Designing a minibinder against a Sphingobium DUF2786 protein

The target was a DUF2786 domain-containing protein from Sphingobium, possibly a single domain of it.

Target sequence: MTRQELLAKIRKCLAMSKSANEHEAAAALATVRRLMEQYGVDQADVDLIDAGEYRAKGSCAWTPTRWETLLAVTVARAIPTTAISCGDTGWAFVGLTPNPEIASYAFGTLYRQLKRARTAYMATNLKRVKSPRRKTARADAFCEGWVVAVRVKIEALCPEAEMPEVVRAYIARNFRAVALLPRETAASGAAAENDRDHGWSAGRKVDLNQAVTSTRQELLA

The 67-residue binder began as: MKILKEYEVDEAFELQKEASKKAKLKKRTKFGEWYEYTSDNGFYFQIFKDKDGNLYPPALIPFKRKK

Predicted complex (target, then binder):
């Protein structure tokens, strides 16, 4: 039994322990205690039972690009979670279950869509750009526009939510923040305004309902 | 990359709030503005502000899983 499966079972038993049927409630609490003892689950883990995390890769950079970071935060707003950059291990989406798994999958889906659009843009609109550095900077500007357009649509549809205290406590229990050596500011070239316009135009066409529905179908299949 | 020092997560959250107040404009685009802030202890933040004034704070600073 995985830890996620174990905690899901404990969570279901804790819900049953609130039953108005005194015998059902007592049996549920006995089950929780037995599982905690059997698998070494402490009270702090149970206190945070409604919080969870799910991982998603991206670039796995310690300092992700502006567009990758904005994409992760945008997904975390649409499927309420907290997106945490974990360096070379990618992203963690932390929140009330089942949102972390949904958010992680939605990020992966949108990240792949954007990477494909970026590659296509490089192969077409940037075909004559010979400098790899310039081509990358302009492709990143395209991606910035794309993600901003998606973010604006999500702002219109999804109100900002406060981080639940159980989620904050989960992060504090399981993670440490890290400081890195000061990043050399790469000379990111002045990305063309046209690249951002093309990205924005492509991004505003993203169907957020289809992305969410496809994600749920993949998870439920 | 070299990790300089580890910090408690709540301290990083407080620095994130501070970053929203101290961040300096780095780039203007037609869709909004990018701001950046590096704290004295080395945390780096990027913040987007759209043309309507809404702030889009980035994901939390780099984290490492305990144990």

The target's site included two exposed strand segments, around S85 and from F175 to A179, and helices presenting hydrophobic side chains among arginines such as R66 and R151. All structures and binding outcomes here were predicted by computer, none measured. Each step mutated the incumbent, the best binder so far, and only improvements were carried forward.

1. We checked G42W, Y56F and P57E in silico, and they looked like a wash. The binder's new strand tryptophan rested on the target's A179, while F56 kept the target's L70 and R151 but lost E155. The new loop glutamate, like the proline before it, only grazed the target's V73.

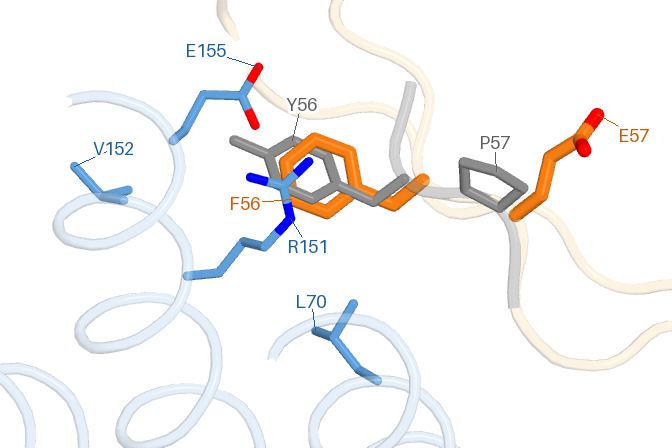
Y56F and P57E near the target's L70, R151 and E155, with old side chains gray, new ones orange and target residues blue. Dashes in these pictures mark polar contacts in a single prediction; the text follows the consensus of the predictions, so the two can differ.

2. The variant carrying I3F, K30N and W34E was predicted to bind about as tightly as the incumbent. Binder loop position 3 lost its packing, and N30 replaced a salt bridge to the target's D197 with a hydrogen bond. Binder E34 traded packing on the target's R66 and L70 for a salt bridge to R66, so gains and losses may have cancelled.

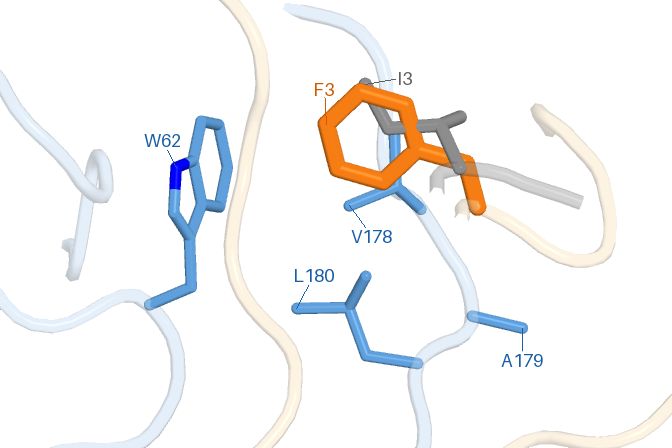
I3F beside the target's V178, A179 and L180.

3. Against the target, the K2E and K5I variant performed worse than the incumbent in the prediction. These lysines, near the binder's N terminus, had made backbone hydrogen bonds to the target's L181 and A179. No reliable pose emerged, and backbone contacts alone did not explain why the side chains should matter.

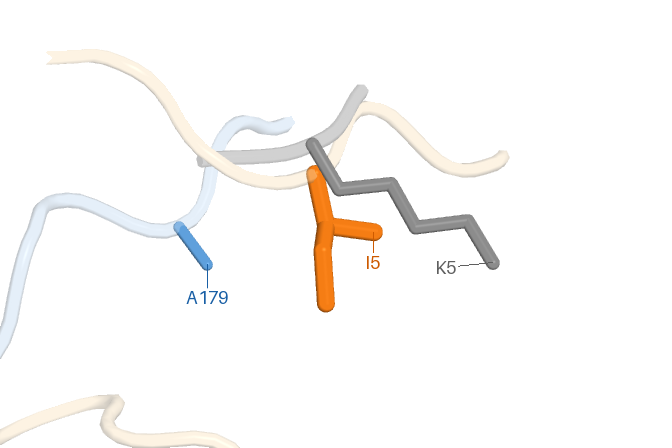
K5I beside the target's A179.

4. With Y7Q and V9L, the modelled interaction was greatly weakened. Binder Y7 had paired its backbone with the target's A177, and V9, on the binder's helix, had nestled against the target's I171, A172, F175 and R176. Leucine may have been too bulky there, but the variant could not be placed with confidence, and neither mutation was tested alone.

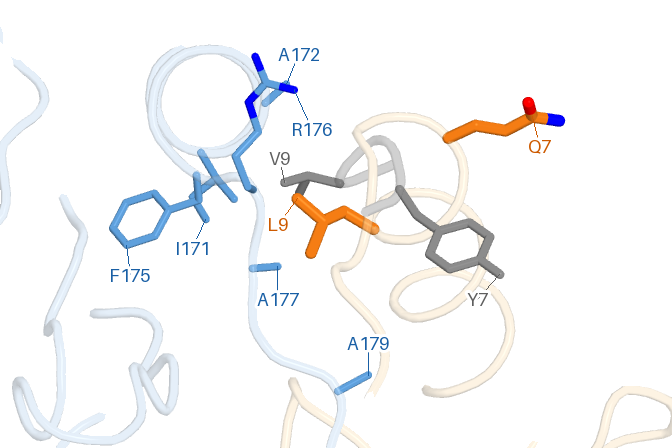
Y7Q and V9L near the target's I171, A172, F175 and A177.

5. Relative to the incumbent, F43Y and F48G seemed to disfavor complex formation in the model. Binder Y43 still lay along the target's A177 to A179, whereas G48 lost the packing on the target's V148. Glycine removed a hydrophobic contact and tends to destabilize strands, making it the likelier cause.

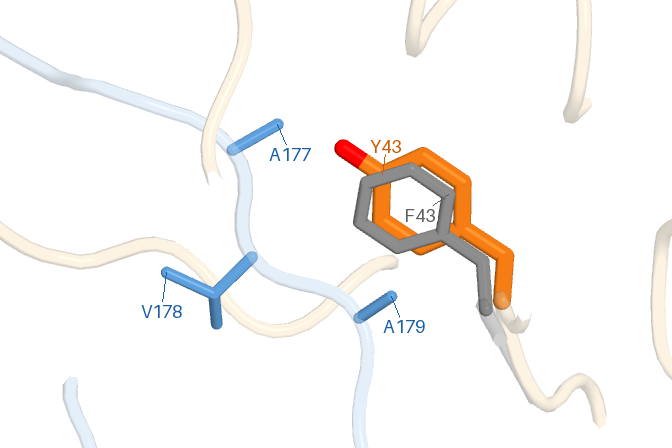
F43Y beside the target's A177, V178 and A179.

6. Next came E36R and F63I, which lowered the predicted affinity. Binder E36 had formed a salt bridge with the target's R66, and F63 had packed against the target's I84, I171, F175 and A177. The new pose was uncertain, but either charge repulsion or a less well filled hydrophobic patch could have been responsible.

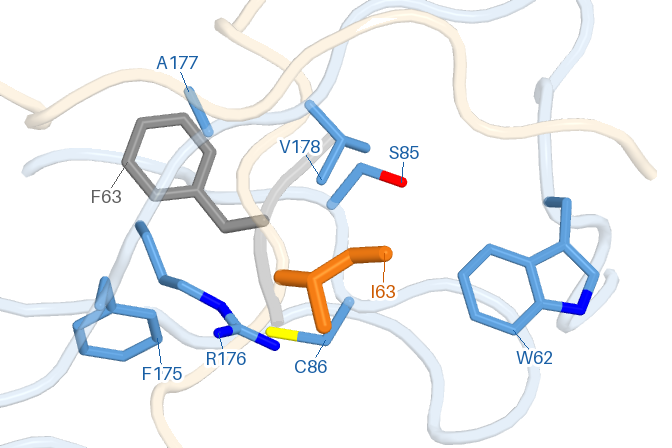
F63I among the target's S85, F175 and A177.

7. Checked in silico, F43L, Q46R and P62F looked like a downgrade. Binder F43 and P62 had both contacted the target's strand around V178, and Q46 had leaned on the target's R66. Another arginine beside R66 was a plausible liability, although without a trustworthy pose the three effects could not be separated.

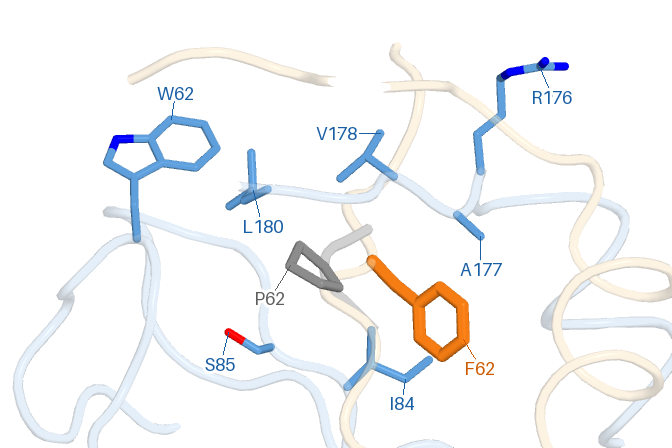
P62F near the target's W62, V178 and L180.

8. The complex with the I61N and P62M variant was predicted to be tighter, and this binder became the incumbent. Where I61 had made little contact, N61 hydrogen-bonded to the target's S85 and W62 and took over P62's backbone bond to V178. M62 assumed the former role of binder F63, packing on the target's I84, I171, F175 and A177 and pairing with S85. The segment had apparently slipped by one residue, perhaps helped by replacing proline, which cannot donate a backbone hydrogen bond.

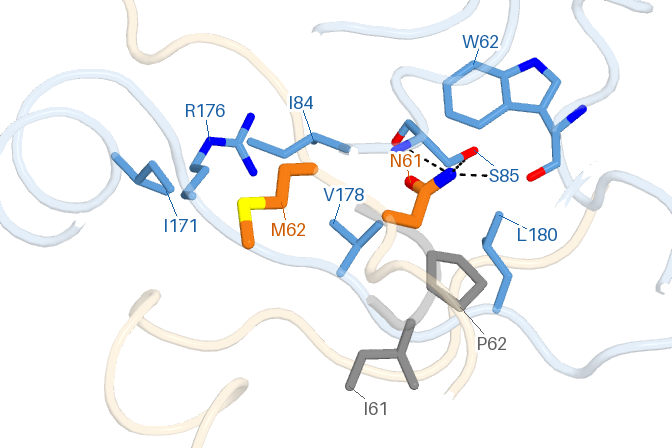
I61N and P62M near the target's I84, S85, I171 and V178, with the old binder laid onto the new pose.

9. The Q46E and Y56I variant performed better than the incumbent in the model and replaced it. Binder E46 kept its packing on the target's R66 and added a salt bridge, a natural match of charges. The smaller I56 still touched the target's R151 but gave up the tyrosine's hydrogen bonds to R77 and R151, which suggested that those were dispensable.

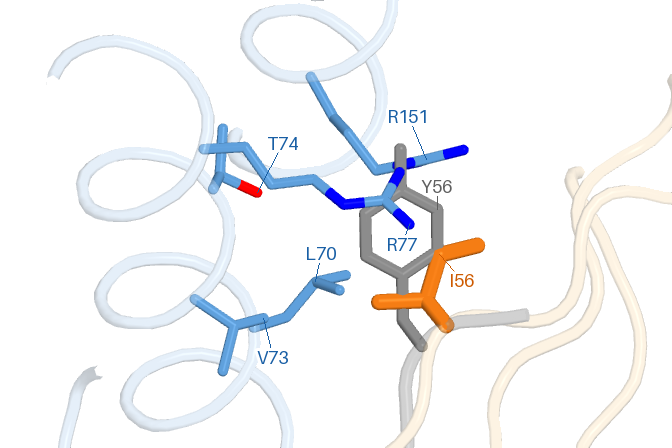
Y56I near the target's L70, R77 and R151.

10. With K27Q and F48W, the predicted interaction was strengthened, and both were kept. Binder K27, on a strand, had scarcely reached the target, whereas neutral Q27 hydrogen-bonded to the target's R66 and the backbone of A187. W48 covered the target's L70 and V148 as phenylalanine had, with a larger ring. Either the new bonds or fuller packing could have helped.

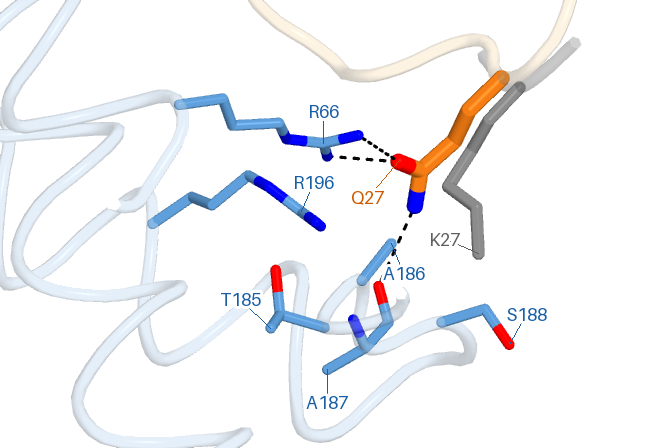
K27Q near the target's R66, A187 and S188.

11. Relative to the incumbent, M62W and K64E seemed to strongly disfavor the modelled complex. The binder's tryptophan kept the target's I84 and F175 but lost I171, R176 and A177, suggesting that a rigid ring fitted less well than flexible methionine. Binder E64 turned a salt bridge with the target's E53 into a like-charge encounter, though it gained a bridge to R55.

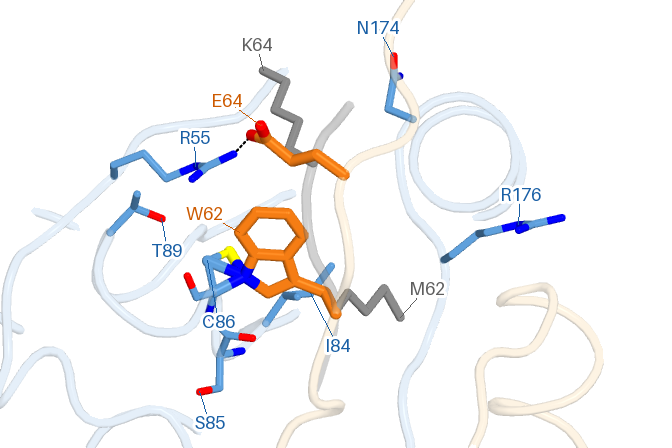
M62W and K64E near the target's R55, I84 and S85.

12. We then tried T29I and N61R, and predicted affinity was neither raised nor lowered. Binder position 29 packed on the target's R196 either way. R61 kept the backbone bond to the target's V178 and exchanged a hydrogen bond to S85 for bonds to W62 and T63, so this loop position seemed to accept different polar side chains.

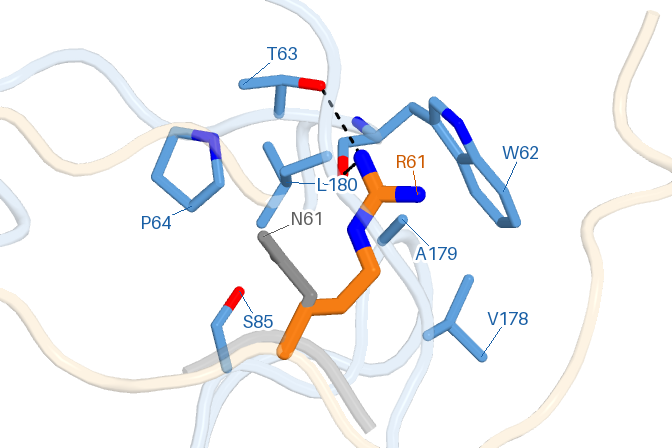
N61R among the target's W62, T63, S85 and V178.

13. In silico, K5A, Y7I and K30R looked like an upgrade, and they joined the incumbent. Binder A5 and I7 preserved the backbone pairing with the target's A179 and A177, while E6, between them, gained contacts with R176 and V178. Binder R30 kept the salt bridge to the target's D197 and added packing against it. Better seating of either the strand or the loop might have explained the gain.

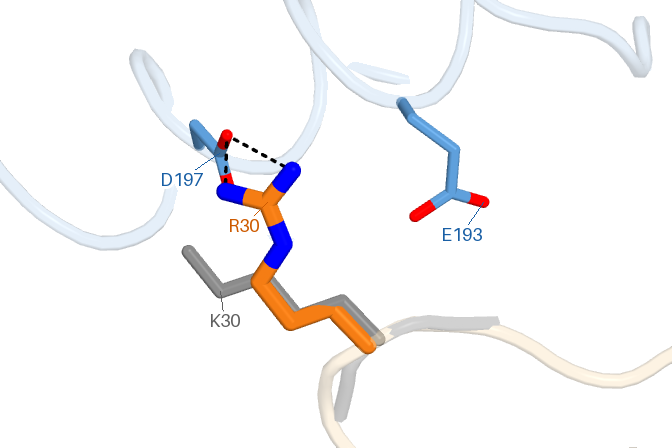
K30R beside the target's E193 and D197.

14. The D10Q and F63Y variant was predicted to bind about as tightly as the incumbent. Q10, on the binder's helix, lost the salt bridge to the target's R168. Y63 kept its backbone bond to the target's R176 and packed there and on V178, leaving W62 and C86. Neither lost interaction appeared essential.

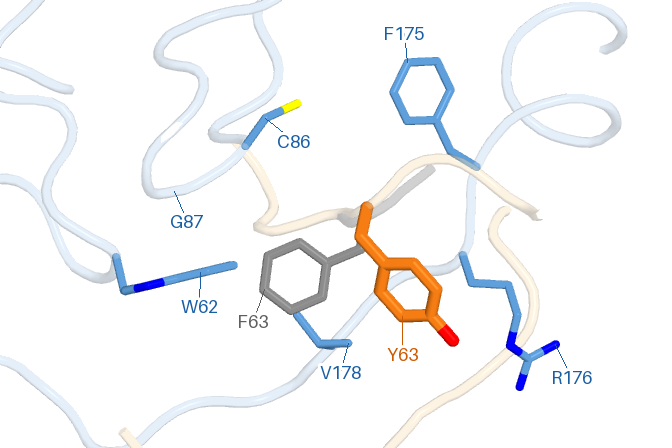
F63Y near the target's W62, C86, R176 and V178.

15. The E6A and A59P variant performed on par with the incumbent in the prediction. Binder A6 lost its packing and salt bridge with the target's R176 but retained the backbone hydrogen bond. P59, in a binder loop, added the target's T69 and V73 to existing contacts with A83 and W91, possibly compensating.

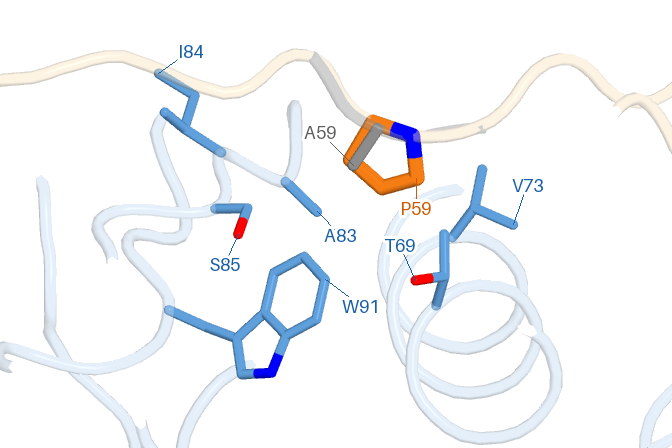
A59P among the target's T69, V73, A83 and W91.

16. With Y44H and E46P, the modelled interaction was preserved. Binder H44 rested on the target's P182 as tyrosine had, while P46 lost the salt bridge to the target's R66. The contacts did not explain this tolerance, which cautioned against crediting that bridge alone for the gain in step 9.

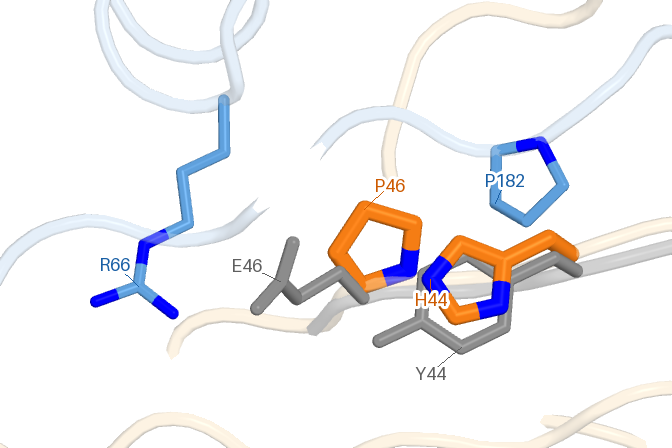
Y44H and E46P near the target's R66 and P182.

The best design came from step 13 and was predicted to bind far better than the start, with a confidently modelled interface. It carried K5A, Y7I, K27Q, K30R, Q46E, F48W, Y56I, I61N and P62M.

Final sequence: MKILAEIEVDEAFELQKEASKKAKLKQRTRFGEWYEYTSDNGFYFEIWKDKDGNLIPPALNMFKRKK

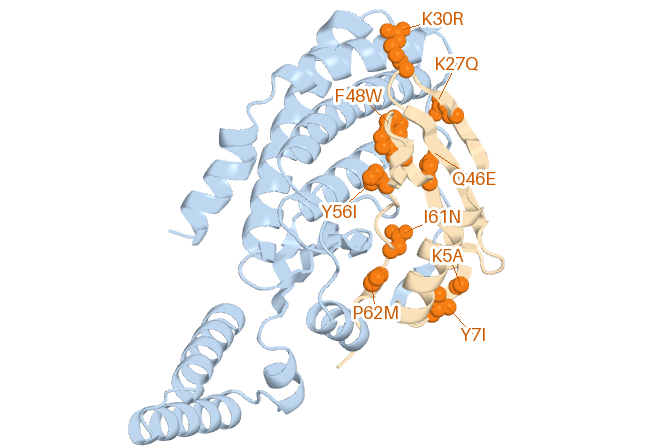
The final complex, with the target pale blue, the binder pale orange and side chains that differ from the start as orange spheres.

What, then, did this target want? The predictions favored backbone pairing, with binder residues 4 to 7 along the target's A177 to A179 and residues 60 to 63 engaging S85, R176 and V178. They favored a polar residue at binder position 61, and methionine at 62 alongside a compact V9 on the hydrophobic patch around the target's I171 and F175. Aromatic binder residues at 31 and 48 covered the target's V148.

Around that core, the predictions favored neutral or acidic binder residues at 27 and 46, facing the target's R66, and basic ones at 30 and 64, facing D197 and E53, although several salt bridges appeared expendable. They argued against arginine near the target's R66, glycine at binder position 48, leucine at 9, and a large ring at 62 or an acid at 64. Because mutations always came in groups, each single-position preference remained an inference.